The target is a DUF4351 domain-containing protein from a Planctomycetaceae bacterium, and the sequence used here may represent one domain of it. Its binding site is a largely helical surface where nonpolar side chains lie among acidic and basic ones.

Target sequence: MKESVTYQAILKEGREEGREEGREEGREEEARRILLALGTKRFGKPSTKVRRTVASITEPAVFEGLATRMLDVKSWADLLAQIE

The starting design is a minibinder of 94 residues: SERDELIETIEDLIEVLKDLKRRLKNASGDEDDDEEEDEEESGSGSGLIGVIRSTLVVLRFAKETLKNNDDDDIDTIKRNVKKALRRLFRAALS

Structure prediction before any mutation:
Amino acid sequence: MKESVTYQAILKEGREEGREEGREEGREEEARRILLALGTKRFGKPSTKVRRTVASITEPAVFEGLATRMLDVKSWADLLAQIE
Amino acid sequence: SERDELIETIEDLIEVLKDLKRRLKNASGDEDDDEEEDEEESGSGSGLIGVIRSTLVVLRFAKETLKNNDDDDIDTIKRNVKKALRRLFRAALS
Repeated sequence: MKESVTYQAILKEGREEGREEGREEGREEEARRILLALGTKRFGKPSTKVRRTVASITEPAVFEGLATRMLDVKSWADLLAQIE
Repeated sequence: SERDELIETIEDLIEVLKDLKRRLKNASGDEDDDEEEDEEESGSGSGLIGVIRSTLVVLRFAKETLKNNDDDDIDTIKRNVKKALRRLFRAALS
């Protein structure tokens, strides 16, 4: 196997970026799983629209805001109203 | 009543987090006995499980307080529960 130094540098950058993206996706997926579990117990099975909306959440502050509002609302629609 | 609704909500949260903790422990293997106590303080793989455990402590305390004390400041109890939920999500996201 032979690869130029430039090619190796490109591969290294790609691996580092992929690793960071994988960690972010894993963290986001974990938070979504917790949100879905808590909300399903409190509000019932999420609709397709609710699942799609939850799947679109990526910002940590949004997850934290939803966590604090979970005590104050009584439905998925009310919980997610300010995100849409 | 607002107090009864909050107790019910806390019970739902407790049930979910107990199940989540159980699932996470099973996915990581069979064990987490005395080793978990020491590893939890310094371990890297038990961070979320440890925060779930801390969250459950807060939730159980809040529930018992609501059940046993009619003069409680419900808003203060809600704030403490919200802080614990925020920490839980921050741990999942970190």

All structures here are predictions, and every effect on binding is computed from the modelled interface rather than measured. Each mutant is built on and compared with the parent sequence, meaning the best design so far. Replacements are always in the binder.

## Mutant 1: Thr9Val/Leu48Asn/Leu93Val

Thr9 in helix 1 hydrogen-bonds to target Arg42, Leu48 in helix 2 rests on target Glu30, and Leu93 in helix 3 covers target Ala31, Pro60 and Phe63. The mutant ranks worse. Val9 loses the hydrogen bond, Asn48 scarcely reaches Glu30, and Val93 gives up Ala31 and a backbone hydrogen bond to target Arg27. Reduced packing is a plausible cause.

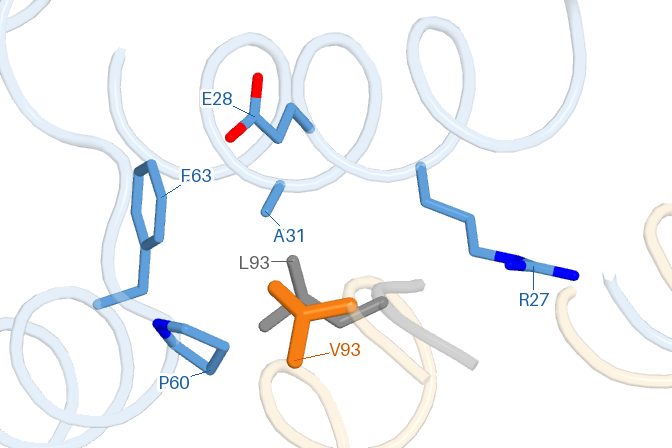
Leu93Val near target Ala31, Pro60 and Phe63, with the old side chain gray, the new one orange and target residues blue. The close-ups each come from a single predicted structure, whose polar contacts are dashed; the text goes by what most predictions agree on, which may be fewer bonds.

## Mutant 2: Thr9Glu/Lys82Phe/Leu88Phe

Thr9 engages target Arg42. In helix 3, Lys82 lies across target Thr68 and Leu71 and pairs with Asp72, while Leu88 grazes target Ile34. This combination is predicted to destabilize the complex severely. No reliable binding arrangement emerges, so contacts cannot explain the result.

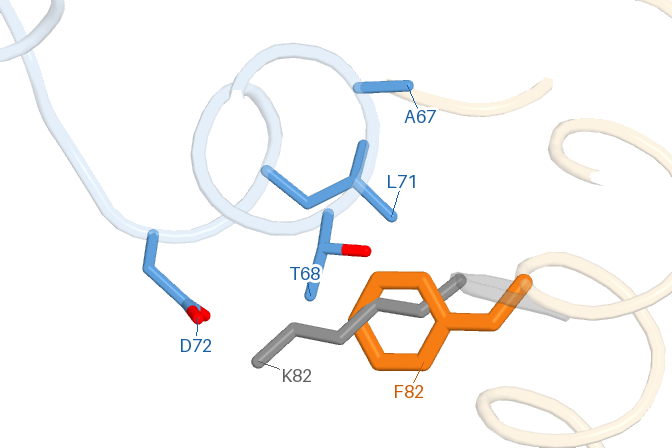
Lys82Phe with target Ala67, Thr68, Leu71 and Asp72.

## Mutant 3: Thr9Ala/Asp12Glu/Ser44Arg

Thr9 bonds to target Arg42, Asp12 leans on target Lys41, and the loop residue Ser44 has no lasting target contact. The mutant outperforms the starting design in silico and becomes the parent sequence. Ala9 largely releases Arg42, while Glu12, one methylene longer than aspartate, forms a salt bridge with it. Binder Leu6 and Leu13 gain packing on target Leu71 and Arg42, respectively. Since Arg44 stays unengaged, the benefit probably comes from helix 1 seating more closely.

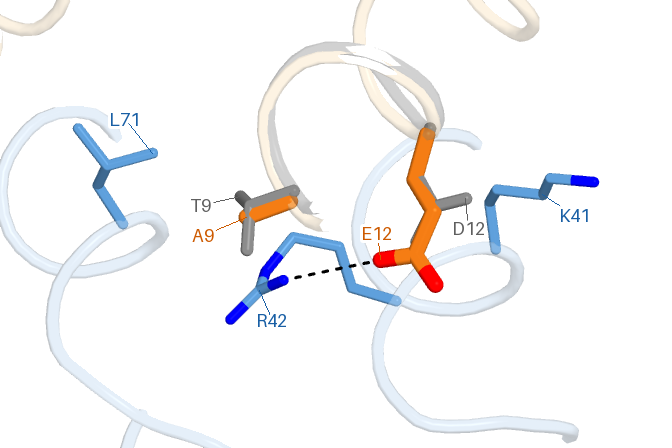
Asp12Glu and Thr9Ala with target Lys41, Arg42 and Leu71.

## Mutant 4: Glu5Trp/Glu40Tyr/Leu48Arg

Glu5 forms a salt bridge with target Lys74, Glu40 lies in a loop without steady contact, and Leu48 touches target Glu30. The replacements are predicted to destabilize the complex. Trp5 lies against target Leu71 and Lys74, Tyr40 remains free, and Arg48 pairs with Glu30. The new interactions may not repay the loss of the Lys74 bridge.

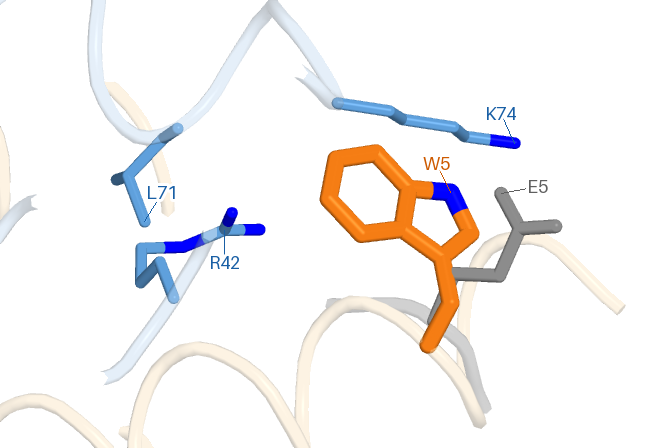
Glu5Trp with target Arg42, Leu71 and Lys74.

## Mutant 5: Glu5Leu/Leu13Val/Arg90Leu

Glu5 and Arg90 pair with target Lys74 and Glu64, respectively, and Leu13 sits against target Leu38 and Arg42. In silico, the mutant underperforms. Both salt bridges vanish, Val13 retains only Leu38, and binder Leu6, Leu17 and Lys82 lose packing, although Leu85 gains some. Lost charge pairing and a looser helix 1 could both contribute.

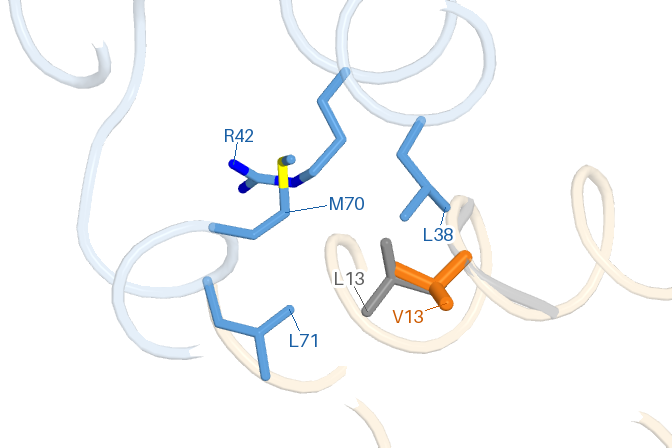
Leu13Val with target Leu38, Arg42, Met70 and Leu71.

## Mutant 6: Glu12Arg/Glu15Ala/Leu48Glu

Glu12 bridges to target Arg42, Glu15 now only brushes target Lys41, and Leu48 meets target Glu30. The result ranks worse than the parent sequence. Arg12 hydrogen-bonds to the Lys41 backbone but leaves Arg42, Ala15 remains marginal, and Glu48 sits close to Glu30. Placing like charges together is the likely penalty.

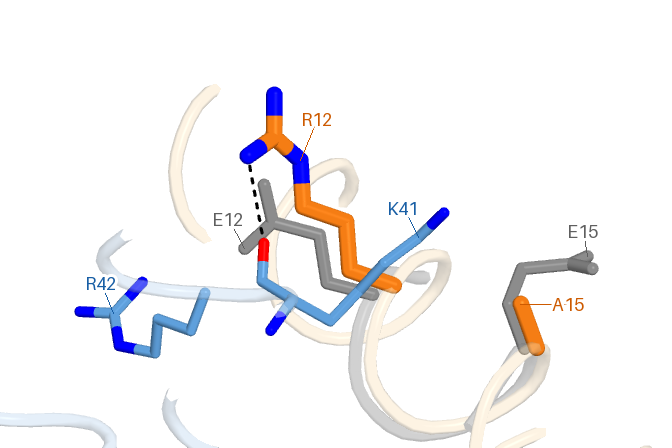
Glu12Arg and Glu15Ala with target Lys41 and Arg42.

## Mutant 7: Leu17Met/Leu48Tyr/Leu93Glu

The three leucines contact, in order, target Leu38, Glu30 and the patch formed by Ala31, Pro60 and Phe63. Replacing them is predicted to destabilize the complex. Met17 makes only glancing contact, while Tyr48 hydrogen-bonds to Glu30. Glu93 makes a backbone hydrogen bond to target Arg27 but abandons Ala31 and Phe63 and approaches target Glu64. A carboxylate probably suits neither the nonpolar patch nor its acidic neighbor.

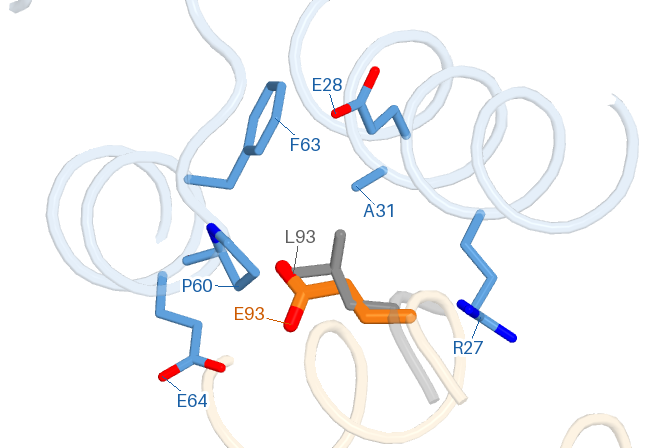
Leu93Glu with target Arg27, Ala31, Pro60, Phe63 and Glu64.

## Mutant 8: Leu20Ile/Ser54Ala/Arg90Ser

Leu20 rests on target Ile34, Ser54 has no regular target partner, and Arg90 pairs with target Glu64. The ranking is essentially unchanged, and the parent sequence stays. Ile20 keeps Ile34, and Ser90 hydrogen-bonds to Glu64, suggesting that a neutral polar contact can stand in for this salt bridge.

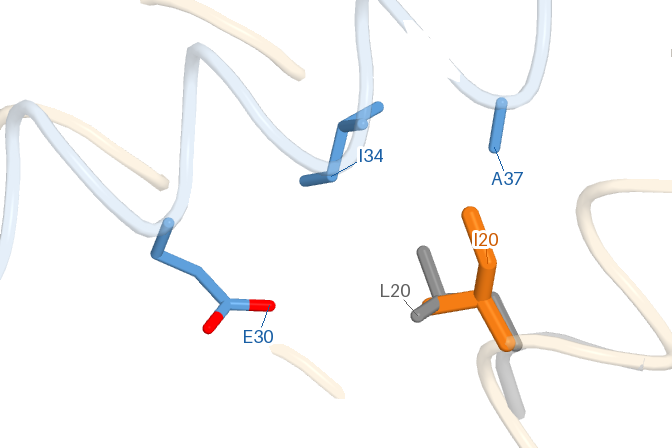
Leu20Ile with target Glu30, Ile34 and Ala37.

## Mutant 9: Leu6Tyr/Leu17Met/Leu93Ile

Leu6 touches target Leu71, Leu17 touches target Leu38, and Leu93 covers the patch around target Phe63. The mutant ranks far worse. All three new residues keep those partners, and only the contact of binder Lys82 with Leu71 disappears. Side-chain shape may matter, but the contacts do not explain so large a decline.

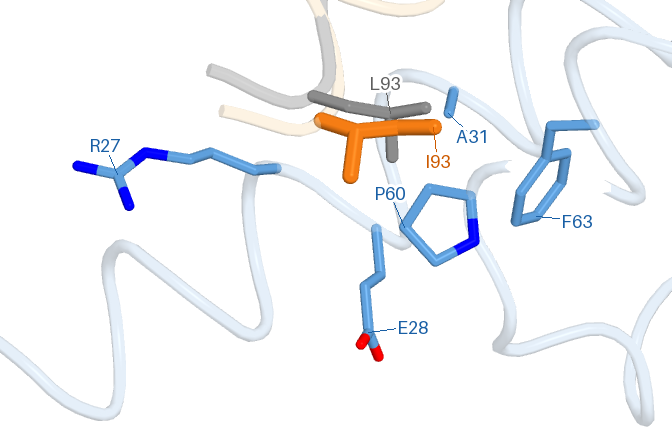
Leu93Ile with target Ala31, Pro60 and Phe63.

## Mutant 10: Leu20Ile/Arg86Gln/Ser94Glu

Leu20 meets target Ile34, Arg86 lies along target Glu64 and Thr68, and the terminal Ser94 skims target Arg27. This set underperforms in silico. The replaced positions retain their contacts, though binder Leu13 slips off target Arg42. The cause is unclear, but Ile20 is an unlikely culprit, having been tolerated in mutant 8.

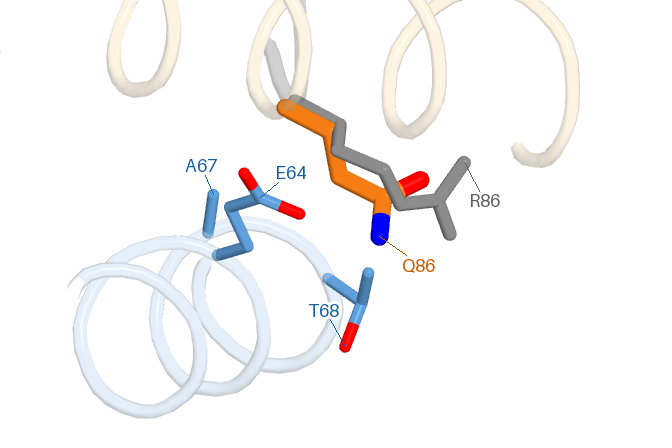
Arg86Gln with target Glu64, Ala67 and Thr68.

## Mutant 11: Glu5Ser/Lys82Pro/Leu93Arg

Glu5 and Lys82 pair with target Lys74 and Asp72, respectively, while Leu93 occupies its nonpolar patch. The prediction is a destabilized complex. Both bridges break, as does one from binder Lys78 to Asp72. Arg93 finds a salt bridge with target Glu24 but leaves target Ala31 and Phe63. These losses probably outweigh the gain, and proline may also distort helix 3.

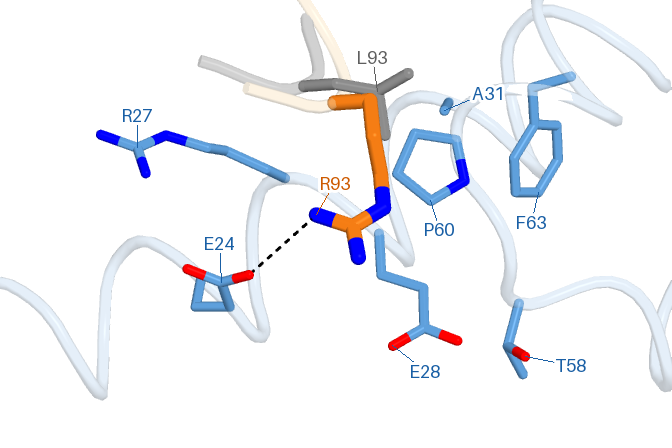
Leu93Arg with target Glu24, Arg27, Ala31, Pro60 and Phe63.

## Mutant 12: Glu12Gly/Arg44Tyr/Leu48Tyr

Glu12 engages target Lys41 and Arg42, Arg44 has no steady partner, and Leu48 lies on target Glu30. The mutant ranks about level with the parent sequence and is not carried forward. Gly12 loses the Arg42 bridge and Tyr44 stays free, but Tyr48 hydrogen-bonds to Glu30 and reaches target Ile34. Gains and losses may cancel.

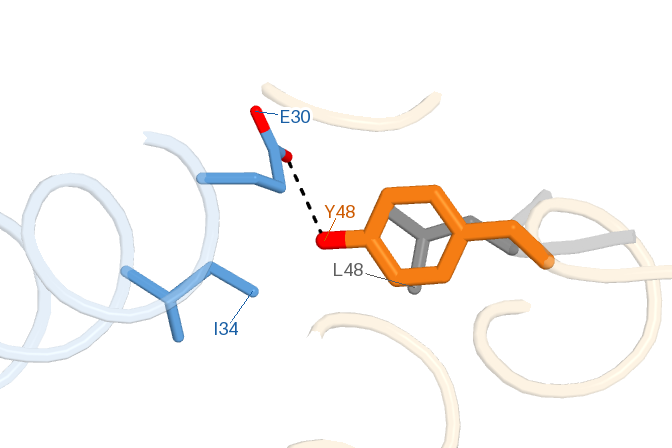
Leu48Tyr with target Glu30 and Ile34.

## Mutant 13: Val16Ala/Ala84Gly/Arg86Val

Val16 contacts target Ala37, Leu38 and Lys41, Ala84 has no consistent target contact, and Arg86 touches target Glu64 and Thr68. The combination is predicted to stabilize the complex and becomes the new parent sequence. Ala16 keeps Leu38 and Lys41, Val86 keeps Glu64, and Gly84 remains unengaged. Binder Asp19 gains a salt bridge with Lys41 and Leu20 reaches target Arg33, although helix 3 sheds several contacts. The small, helix-favoring alanine may let helix 1 settle closer, but its contribution is not isolated.

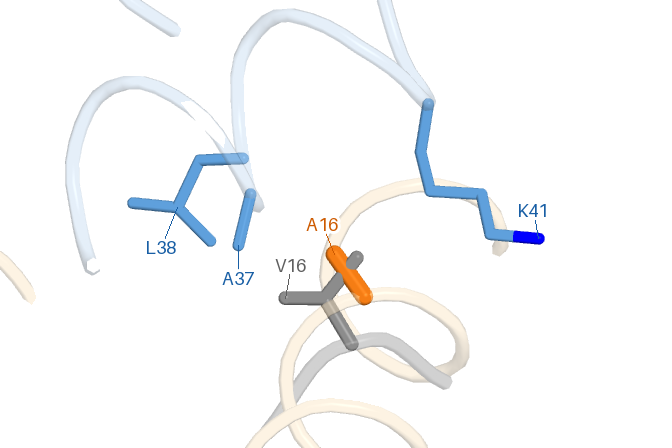
Val16Ala with target Ala37, Leu38 and Lys41.

## Mutant 14: Ala9Leu/Leu20Arg/Ala92Arg

Ala9 now rests on target Arg42, Leu20 covers target Arg33 and Ile34, and Ala92 lightly touches the same target helix. The mutant underperforms by a wide margin in silico. Leu9 adds target Leu71, Arg20 pairs with target Glu30 but nears the positive Arg33, and Arg92 presses on target Arg27 and Glu30. Binder Glu5, Leu6 and Glu12 all lose contacts, suggesting that added bulk displaces helix 1.

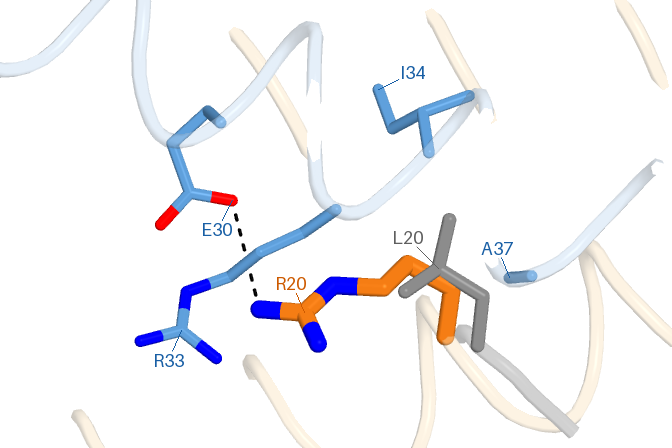
Leu20Arg with target Glu30, Arg33, Ile34 and Ala37.

## Mutant 15: Ile14Leu/Glu15Ser/Lys83Asp

Of these residues only Glu15 regularly contacts the target, at Lys41. Predicted stability hardly changes, so the parent sequence is retained. Ser15 hydrogen-bonds to Lys41, and the other two positions stay off the interface. Position 15 apparently needs no charge here, perhaps because binder Asp19 already pairs with that lysine.

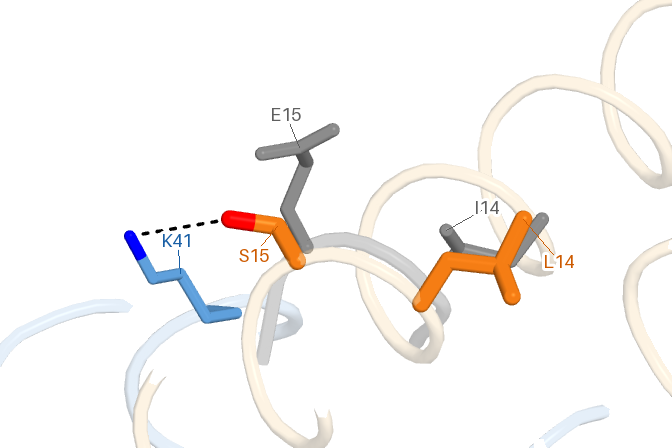
Glu15Ser and Ile14Leu with target Lys41.

## Mutant 16: Leu20Lys/Leu24Ala/Leu48Met

Leu20 lies on target Arg33 and Ile34, Leu24 grazes target Glu30 and Arg33, and Leu48 contacts Glu30 and Ile34. The mutant performs about equally in silico and is not adopted. Lys20 bridges to Glu30 while holding Ile34, Ala24 loses contact, and Met48 nearly does. The new charge pair may offset the thinner packing.

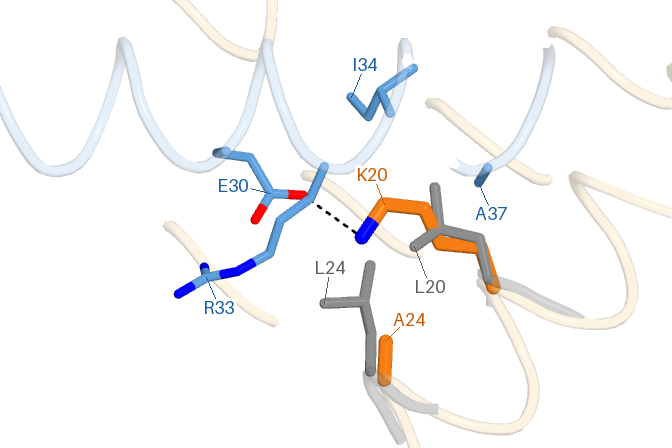
Leu20Lys and Leu24Ala with target Glu30, Arg33, Ile34 and Ala37.

## Mutant 17: Leu20Ala/Phe89Tyr/Ala92Phe

Phe89 nestles among target Ala31, Ile34, Leu35, Leu38, Phe63 and Ala67. Leu20 covers target Arg33 and Ile34, and Ala92 makes only faint contact. The mutant ranks far worse. Tyr89 hydrogen-bonds to the backbone of Ala31 and Leu35 but loses packing on Ile34, Leu35 and Leu38. Ala20 withdraws, Phe92 meets target Arg27, Glu30 and Ile34, and binder Glu5 and Glu12 lose their salt bridges. A hydroxyl in the nonpolar pocket, extra bulk beside it, or both may shift the binder.

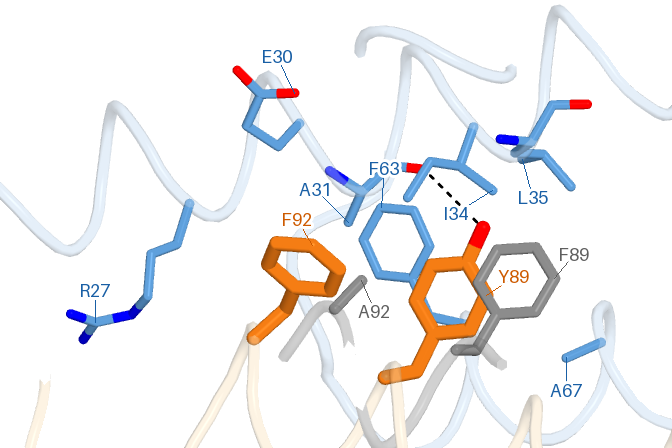
Phe89Tyr and Ala92Phe with target Arg27, Glu30, Ala31, Ile34, Leu35, Phe63 and Ala67.

## Mutant 18: Ala9Leu/Lys82Phe/Phe89Ile

Ala9 touches target Arg42, Lys82 engages target Thr68 and Asp72, and Phe89 fills the nonpolar pocket. These replacements are predicted to destabilize the complex greatly. The binder cannot be placed with confidence, so its new contacts are unknown. Crowding at position 9, lost charge at 82 and an underfilled pocket are all possible causes.

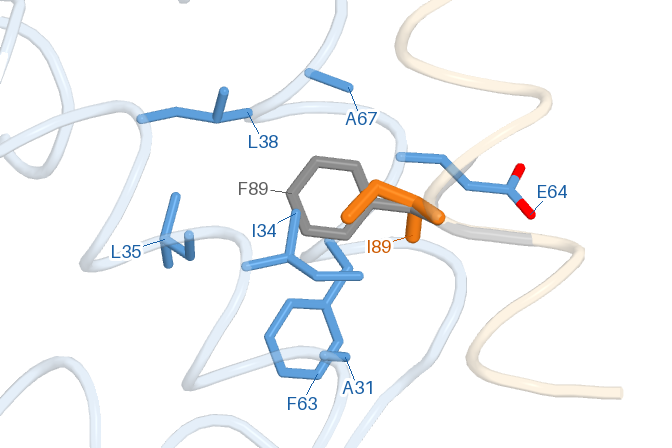
Phe89Ile, laid onto the pose of the parent sequence, with target Ala31, Ile34, Leu35, Leu38, Phe63 and Ala67.

## The resulting design

The best design overall is mutant 13, carrying Thr9Ala/Asp12Glu/Val16Ala/Ser44Arg/Ala84Gly/Arg86Val. It ranks far better than the starting design, and its interface is predicted with confidence.

Final sequence: SERDELIEAIEELIEALKDLKRRLKNASGDEDDDEEEDEEESGRGSGLIGVIRSTLVVLRFAKETLKNNDDDDIDTIKRNVKKGLVRLFRAALS

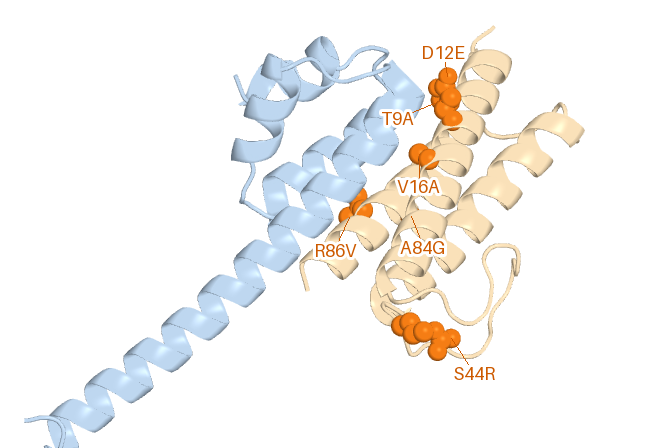
The final complex, with the target pale blue, the binder pale orange and side chains that differ from the start as orange spheres.

## What the target favors

Because replacements come in groups, preferences at single positions remain inferences. The predictions favor a nonpolar core supplied by binder helices 1 and 3: Phe89 in the pocket between target Leu35, Leu38 and Phe63, Leu93 over target Ala31, Pro60 and Phe63, Leu13 and Leu17 on target Leu38, and Leu6 on target Leu71. They also favor alanine at binder positions 9, 16 and 92, where room appears limited.

Around this core, the preferred design matches charges, with binder Glu5, Glu12 and Asp19 facing target Lys74, Arg42 and Lys41, and binder Lys82 and Arg90 facing target Asp72 and Glu64. The bridges from positions 12 and 90 appear dispensable when other contacts compensate, and positions 15, 20 and 48 accept some variety.

The predictions argue against bulk at binder positions 9 and 92, like charges opposite target Arg42 or Glu30, and removal of binder Glu5 or Lys82. Every mutant that replaces Phe89 or Leu93 ranks worse, even when the new side chain is a close chemical relative.